# Fitting a minibinder to the strands and loops of a Streptomyces DUF6299 protein

This site posed a problem of mixed chemistry: nonpolar side chains, which favor burial, lay beside charged groups and backbone amides, which give up water at a cost unless they find new partners. The target was a DUF6299 family protein from an unclassified Streptomyces, and the binder had 65 residues. All structures and binding effects described here were predicted by computation, not measured.

Target sequence: MVGPLSASAGAQLSSNTVTIDQVGRIASDGAITLTGTYRCSSQPVGPVLIGSQAIQGSSRVHLEGVVATCDGQQRSWRATGRGTETLVPGAASSEATLLHLDFSHGLVPFPKVLTSGTGSLRLQRS

Starting binder: KKYLILDDDDGNTFALEFDDNIASSDDLTFYVYDDDGNPREITKEEAAKYSVHISDDYEYYFYSD

Backbone model:
């Protein structure tokens, strides 16, 4: 069995990544749920958060942040949120960000963007 | 700009405002929200009193404009 892995040597396992699944859900009350995968390496003092949003035309819904586990392994994430703006089933887009809150500079967090991603999204009733 | 919102169960809501390429904590802008939901810009020293740790008791989210 032969694999053409020369272009991926080392970089994939050490890089921070985030993806957003192409299907998202709209609940009957308007809440949006997105899912995806991520990978991140161990970070200094402070948590890593995953923030995400769904965008449809001029409307957007920001989802609640979730805490990431950064151990170099690919993991899944799931976020839900509801905003004042209304999204409908159909085509949309998505964004997600891994954010490190670095507390090594004292008691005030210092935010560092590790990576971000965007994608096409299809919203479906759940 | 990006915003990180921290909202705990005790009724405290904080916000950090920052750019993607921020290099120093002096470039952060901090806000605290009063009981009416109005933001007030605060100093880094005052912010340390309000957002000193992240825990399971916080609800938080962030986004970009």
């Amino acid at each position: 069995m032969v694999g053409p892995l020369s272009a991926s040597a080392g970089a994939q396992l050490s890089s921070n990544t985030v993806t957003i699944d192409q299907v998202g859900r709209i609940a009957s009350d308007g809440a949006i749920t997105l899912t995806g995968t991520y990978r991140c390496s161990s970070q200094p003092v402070g948590p890593v958060l995953i923030g995400s949003q769904a965008i449809q035309g001029s409307s957007r819904v920001h989802l609640e942040g979730v805490v990431a586990t950064c151990d170099g392994q690919q993991r899944s994430w799931r976020a839900t949120g509801r905003g004042t703006e209304t999204l409908v089933p159909g085509a949309a887009s998505s964004e997600a960000t891994l954010l490190h809150l670095d507390f090594s500079h004292g008691l005030v967090p210092f935010p560092k963007v590790l990576t971000s991603g965007t994608g096409s999204l299809r919203l479906q009733r759940s | 700009k990006k915003y990180l919102i921290l909202d705990d169960d005790d009724g405290n809501t904080f916000a950090l405002e920052f750019d993607d390429n921020i290099a120093s904590s002096d470039d952060l802008t901090f806000y605290v929200y009063d009981d009416d939901g109005n933001p007030r810009e605060i100093t880094k020293e005052e912010a340390a009193k309000y957002s000193v740790h992240i825990s399971d008791d916080y609800e938080y989210y962030f986004y970009s404009d």

Each mutant was made from the current lead, meaning the best design so far. Residues belong to the binder unless assigned to the target.

## Around the target's Val108–Pro111 loop

Ser25→Tyr and Glu59→Leu altered two loops of the starting binder. Ser25 had grazed target Phe110, and Glu59 had lain near the like charge of target Glu64. For this mutant, the interface was predicted to bind better, and it became the current lead. Tyr25 rested against target Val108 and Phe110 and hydrogen-bonded to the Val108 backbone, while Leu59 touched target Glu64. Leu16 and Ile22 also reached target Pro111. Added burial and relief of repulsion may both have helped.

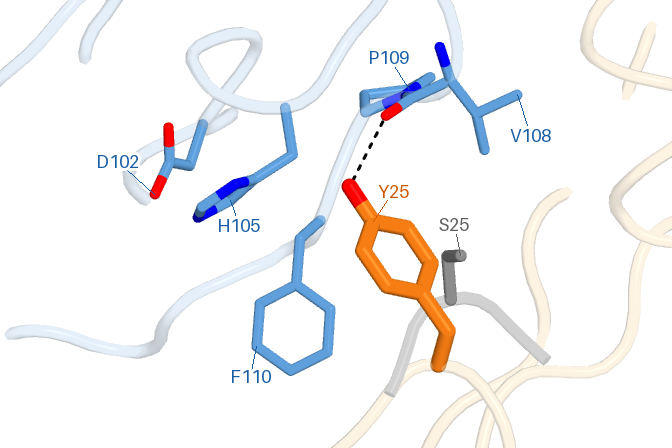
Ser25→Tyr, with the old side chain gray, the new one orange, and target Asp102, His105, Val108, Pro109 and Phe110 blue. Throughout, dashed lines are the polar contacts of just the one model drawn; some don't hold up in repeat predictions, and the text doesn't count them.

Leu16→Glu and Phe30→Pro replaced strand residues that touched target Pro111 and Val108, respectively. On assessment, the mutant was predicted to underperform the current lead by a wide margin, and no reliable binding pose emerged. Glutamate probably suited this nonpolar patch poorly, and proline, which lacks an amide hydrogen, may have disrupted strand 3.

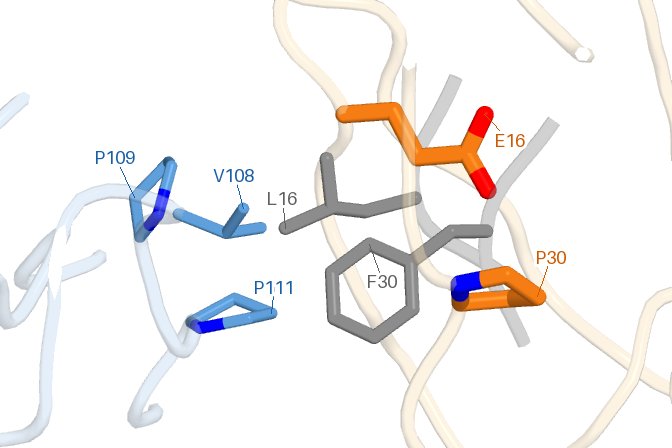
Leu16→Glu and Phe30→Pro with target Val108, Pro109 and Pro111.

## Strand 5 beside target His62

Tyr61→Glu removed a ring that lay against target His62 and Leu63. The computed comparison with the current lead came out about even, and the change was not kept. Glu61 only brushed target Leu63 and Gly65, while Lys2 gained target Thr97 and Ile22 lost target Pro111. The ring appeared dispensable in this background.

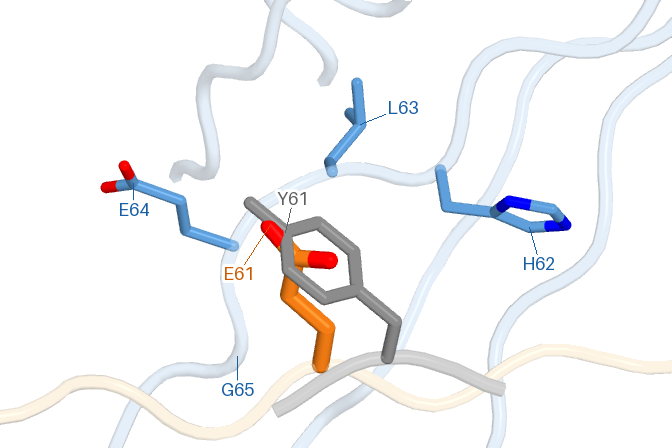
Tyr61→Glu beside target His62, Leu63, Glu64 and Gly65.

## The face opposite target Val108, Phe110 and Pro111

Asn21→Asp and Ile22→Phe changed adjacent loop residues. Asn21 had no lasting contact, whereas Ile22 met target Phe110 and Pro111. Predicted binding by this mutant trailed that of the current lead. Asp21 stayed clear of the target and Phe22 kept the same partners, so the contacts did not explain the decline.

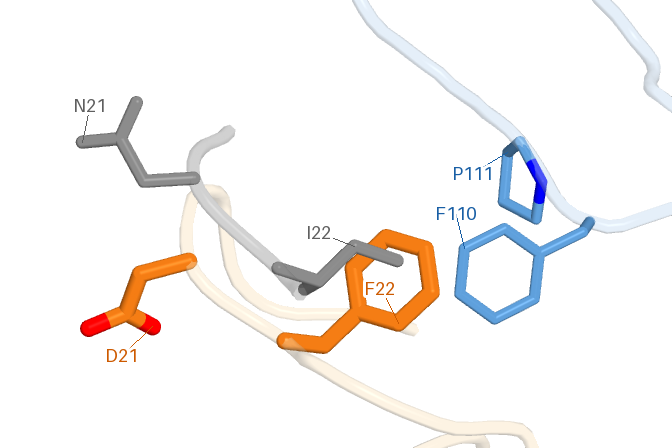
Ile22→Phe and Asn21→Asp with target Phe110 and Pro111.

Leu28→Ile moved the branch point of a loop side chain resting on target Pro111. The modelled strength of binding persisted at about the same level, and the lead retained leucine. Ile28 touched both target Phe110 and Pro111, suggesting that either aliphatic shape could serve.

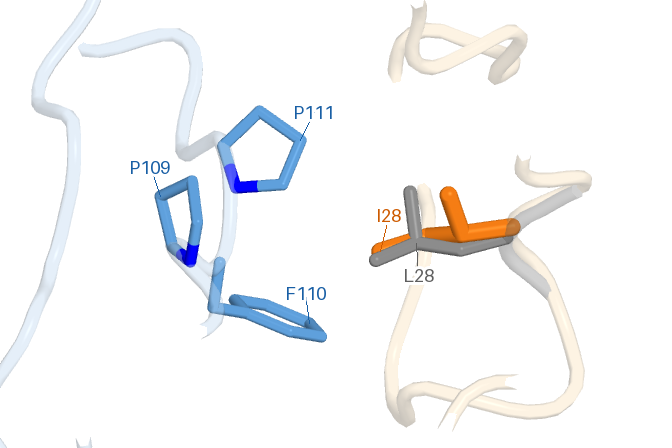
Leu28→Ile near target Pro109, Phe110 and Pro111.

Leu16→Phe and Phe18→Leu swapped two side chains on strand 2. Both had touched target Pro111, and Phe18 also met target Leu99. The resulting interface was predicted to bind far worse, and the binder could not be placed with certainty. Since composition was unchanged, the location of the bulk probably mattered more than total hydrophobicity.

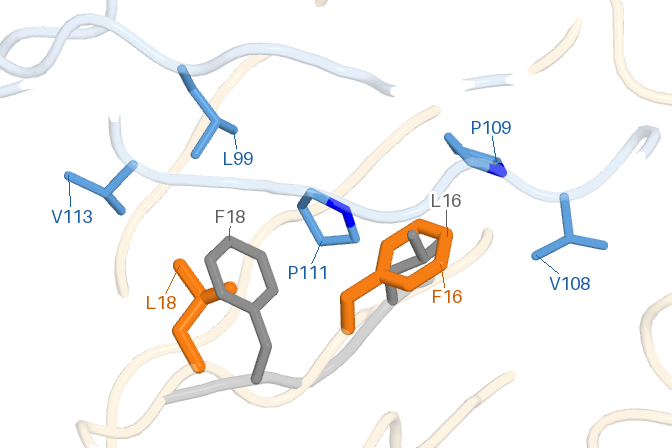
Phe18→Leu and Leu16→Phe with target Leu99, Val108, Pro109, Pro111 and Val113.

Phe18→Arg replaced the same ring over target Leu99 and Pro111, while Ala48→Glu changed a helix residue that skimmed target Leu107 and Val108. In the calculations, this binder greatly underperformed the current lead. No dependable pose was found, plausibly because both changes brought charge against nonpolar surface.

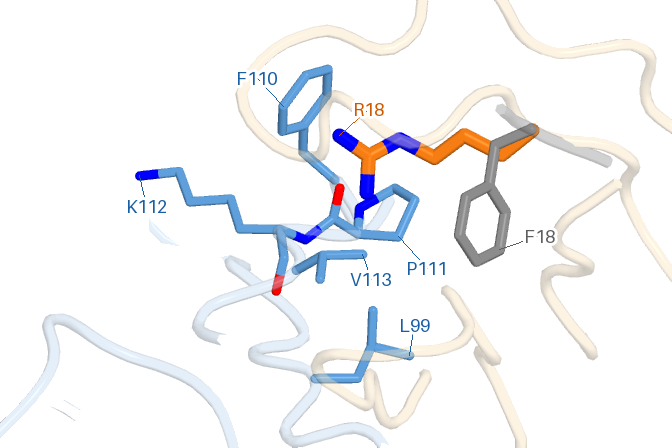
Phe18→Arg, overlaid on the earlier design's pose, with target Leu99 and Phe110 through Val113.

Ser24→Ile came with Tyr25→Phe. Ser24 had grazed target Phe110, and Tyr25 had covered target Val108 and Phe110 while bonding to the Val108 backbone. Against the current lead, the prediction was far worse, with no well-defined complex. Loss of the tyrosine hydroxyl was one possible cause, and strain from a branched residue at position 24 was another.

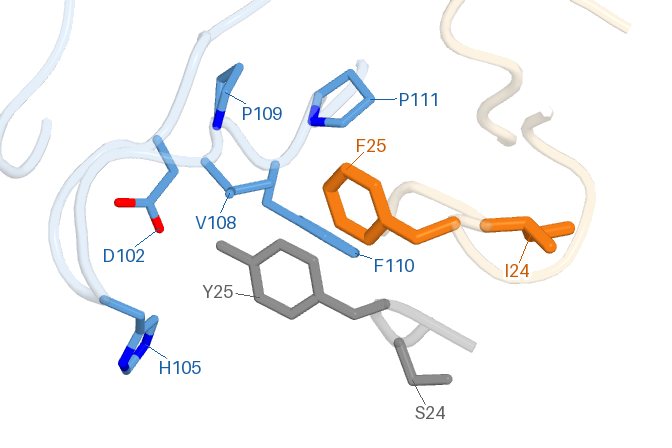
Tyr25→Phe and Ser24→Ile, overlaid on the earlier design's pose, with target Asp102, His105 and Val108 through Pro111.

Lys44→Glu reversed the charge of a helix residue in marginal contact with target Val108. Predicted binding surpassed that of the current lead, and the change was carried forward. Glu44 remained just as peripheral, and Ile22 lost target Pro111, so contacts did not account for the gain. Longer-range electrostatics or an effect on the helix may have been responsible.

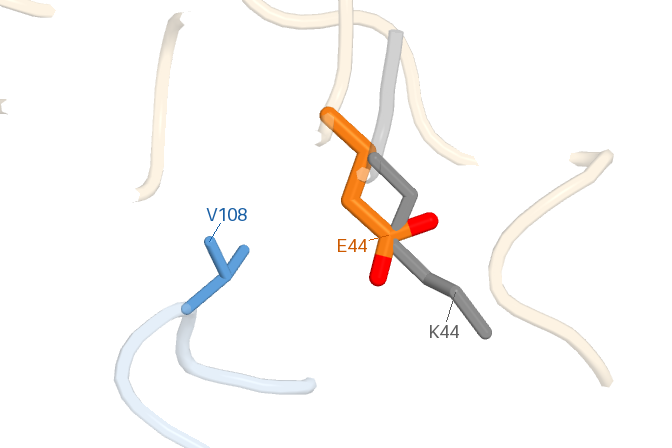
Lys44→Glu with target Val108.

Leu16→Tyr and Ile22→Lys changed residues lying against target Pro111 and Phe110, respectively. The expected strength of binding shrank sharply. Tyr16 met target Val108 and Pro109, but Lys22 scarcely reached target Phe110. Leu28 picked up that ring, and Val52 lost target Pro109. Trading nonpolar cover for a charge at position 22 was a plausible cost, though this pair could not establish it.

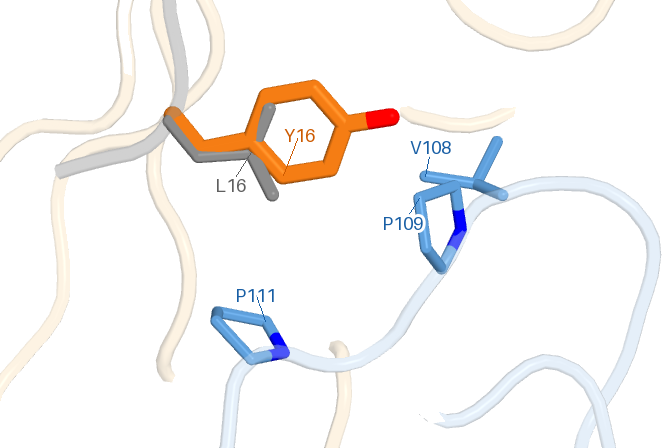
Leu16→Tyr with target Val108, Pro109 and Pro111.

## The target's strands and their borders

Phe62→Asn removed a strand 5 ring spanning target Leu49, Ile50, Gly51, Thr97 and Leu99. The interface was predicted to bind worse. The binder shifted, leaving Asn62 in faint contact with target Leu107. Tyr3 and Ile5 found target His62 and Leu4 found target Leu99, but Lys2, Val52 and Ile54 lost target Val113, Pro109 and Leu101, respectively. The ring had probably anchored the pose by filling the space above the glycine.

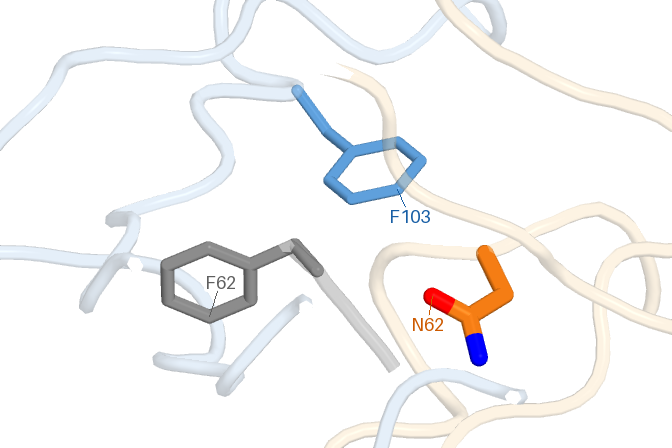
Phe62→Asn with target Phe103, the earlier binder superposed on the mutant's pose.

Phe14→Leu, Leu16→Tyr and Tyr60→Phe came together. Phe14, on strand 2, had no persistent contact, and Leu16 touched target Pro111. The loop residue Tyr60 met target Leu49 and Gly65, with a backbone-to-backbone hydrogen bond to the latter. The mutant was predicted to outperform the current lead and replaced it.

Leu14 stayed off the target, and Tyr16 again met target Val108 and Pro109. Phe60 kept the backbone bond, which needs no hydroxyl, and extended to target Val66 and Val67. Asp56 also reached target Val67, and Ile22 regained target Pro111. Broader nonpolar cover likely helped, although no single change could be credited. Tolerance of Tyr16 here pointed to Lys22 as the earlier liability.

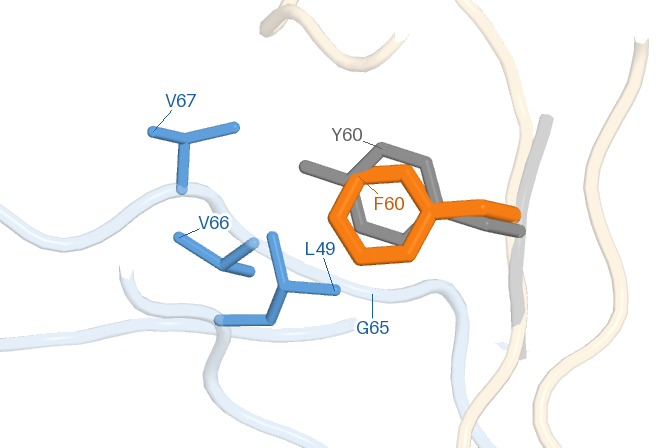
Tyr60→Phe with target Leu49, Gly65, Val66 and Val67.

Ala48→Thr and Tyr63→Phe altered a helix residue now resting on target Leu107 and a strand 5 ring against target His62. The computed comparison with the current lead came out worse. Thr48 met target Val108 instead, while Phe63 kept its partner. Threonine's weaker helix preference or the missing tyrosine hydroxyl could have been the cause.

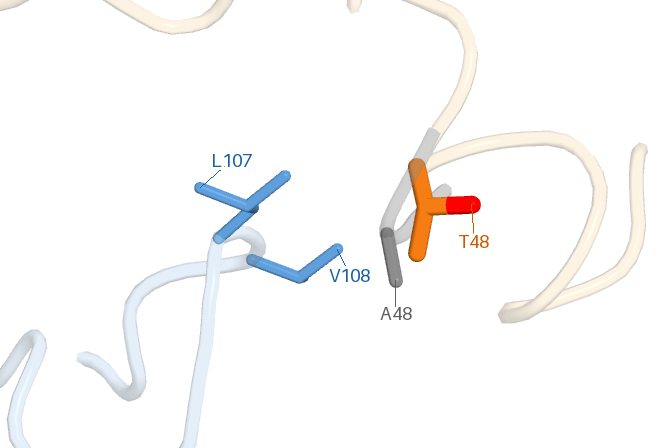
Ala48→Thr beside target Leu107 and Val108.

Glu44→Asp shortened the helix residue that brushed target Val108, and Ser64→Asn changed a strand 5 residue whose backbone hydrogen-bonded to target Gln53. Modelled binding fell far behind that of the current lead, and no trustworthy pose remained. Aspartate may have weakened the helix, or asparagine may have disturbed the strand.

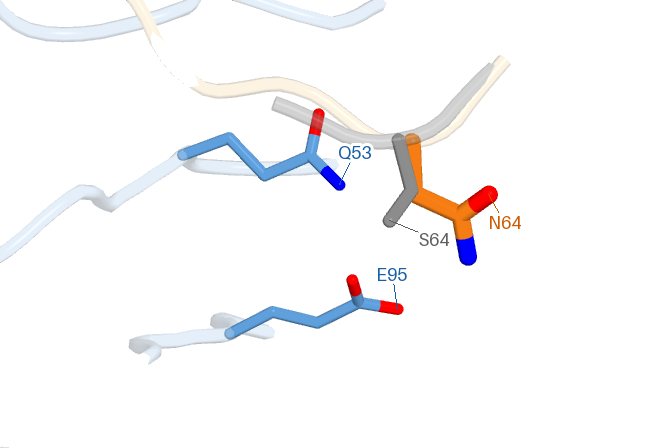
Ser64→Asn with target Gln53 and Glu95.

Lys2→Asn, on strand 1, and Leu59→Val changed residues touching target Val113 and Glu64, respectively. The predicted strength of binding grew, and both changes entered the lead. Asn2 made no lasting contact, Val59 stayed against target Glu64, and Tyr25 gained target Pro109. A subtle repositioning or the removal of a positive charge might have contributed.

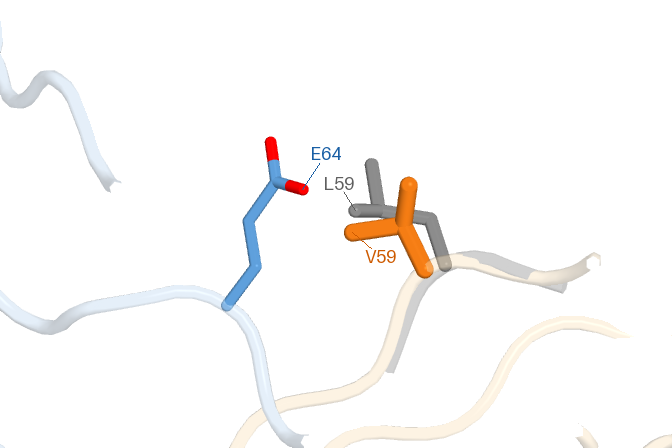
Leu59→Val beside target Glu64.

Phe62→His exchanged the ring lying over target Gly51, Thr97 and Leu99. This interface was predicted to bind far worse. His62 held no stable contact with the target. Together with the asparagine mutant, this suggested that the position needed a large nonpolar surface, which a smaller, polar ring could not supply.

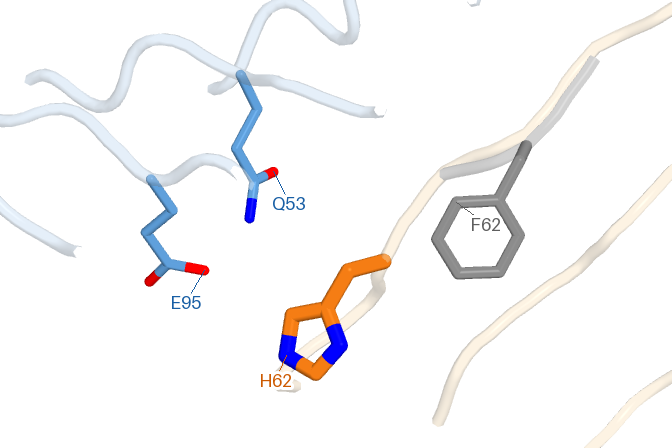
Phe62→His with target Gln53 and Glu95, the earlier binder superposed on the mutant's pose.

Ile54→Leu changed a loop residue nestled among target Pro47, Leu49, Leu101 and Phe103, while Val59→Leu restored leucine beside target Glu64. As modelled, the binder underperformed the current lead. Leu54 retained only target Pro47 and Leu101, and Leu59 kept its partner. Isoleucine's branching probably fitted the cluster better, though the reversion at 59 may have shared the cost.

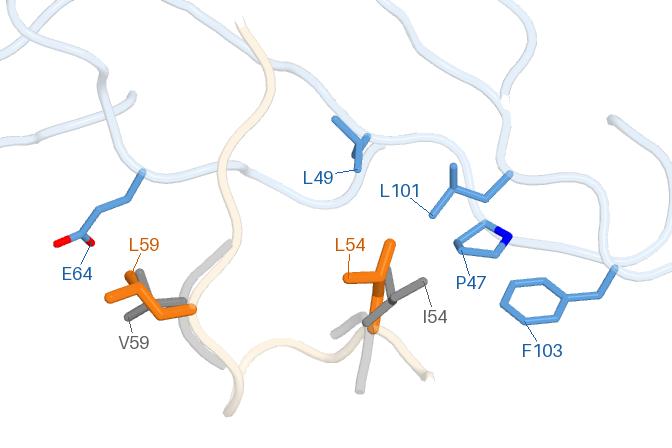
Ile54→Leu and Val59→Leu with target Pro47, Leu49, Glu64, Leu101 and Phe103.

Tyr16→His, Ile54→Phe and Ser64→Leu involved, in turn, the contact with target Val108 and Pro109, the cluster around target Leu101, and the backbone bond to target Gln53. Against the current lead, the prediction was far worse, and the binder's placement was unresolved. Crowding at 54 or lost nonpolar cover at 16 seemed possible, but the three effects were inseparable.

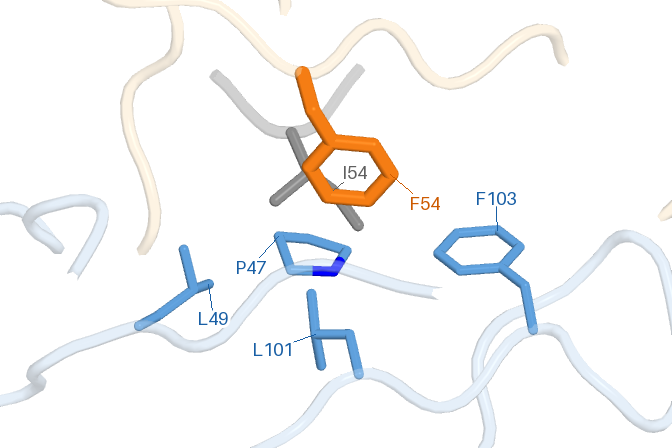
Ile54→Phe with target Pro47, Leu49, Leu101 and Phe103.

Tyr61→Arg replaced the ring now lying along target His62, Leu63 and Glu64. Predicted binding trailed that of the current lead by a large margin. Arg61 hydrogen-bonded to the target His62 backbone and touched target Glu64, contacts that did not explain the drop. Because glutamate had been tolerated in an earlier lead, positive charge near target Arg82 seemed a likelier cause than loss of the ring.

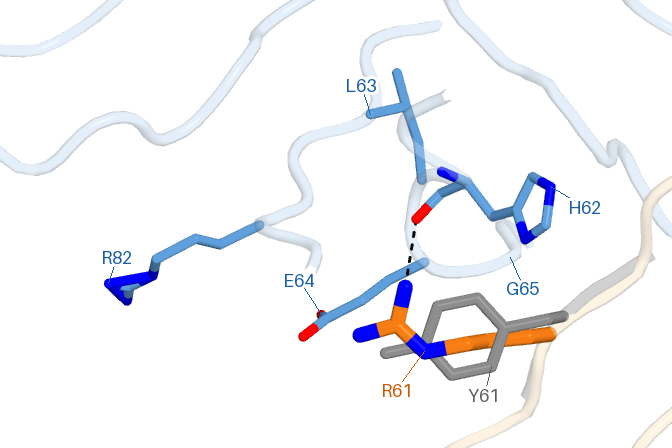
Tyr61→Arg with target His62 through Gly65 and Arg82.

## The whole interface

The best design carried Lys2→Asn, Phe14→Leu, Leu16→Tyr, Ser25→Tyr, Lys44→Glu, Glu59→Val (by way of leucine) and Tyr60→Phe. It was predicted to bind far better than the starting binder, through a confidently modelled interface.

Best binder: KNYLILDDDDGNTLAYEFDDNIASYDDLTFYVYDDDGNPREITEEEAAKYSVHISDDYVFYFYSD

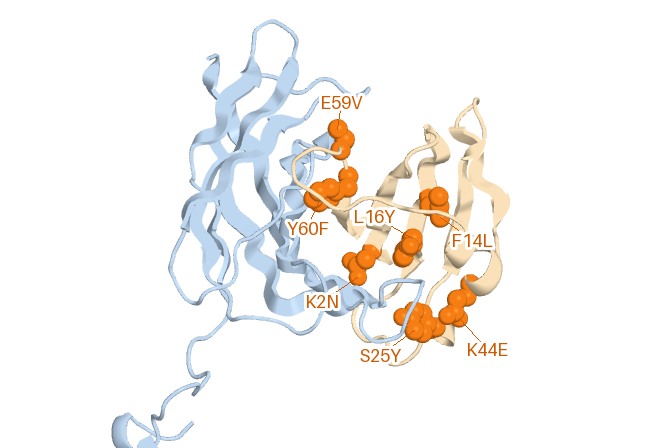
The final complex, with the target pale blue, the binder pale orange, and side chains that differ from the start as orange spheres.

The predictions favored close nonpolar cover of two regions. Around the target's Val108–Pro111 loop, this meant aromatic rings at binder positions 18 and 30, tyrosine or leucine at 16, isoleucine at 22, leucine or isoleucine at 28, and a tyrosine at 25 that could hydrogen-bond to the target backbone. The nearby helix fared best with Glu44 and a small Ala48. Over the target's strands and their borders, the predictions favored Ile54, Phe60 and, most clearly, Phe62, with an uncharged valine at 59.

Polar contacts lined the modelled edge. The backbones of Phe60 and Ser64 bonded to target Gly65 and Gln53, Asp56 bonded to the target Val67 backbone, and Asp65 formed a salt bridge with target Arg60 and a hydrogen bond with target His62.

Single changes argued against polar residues at 62 and arginine at 61. Combined changes argued, less certainly, against charges facing the nonpolar loop, an acid beside target Glu64, proline in strand 3, and reshaping the side chains at 18, 22 and 54.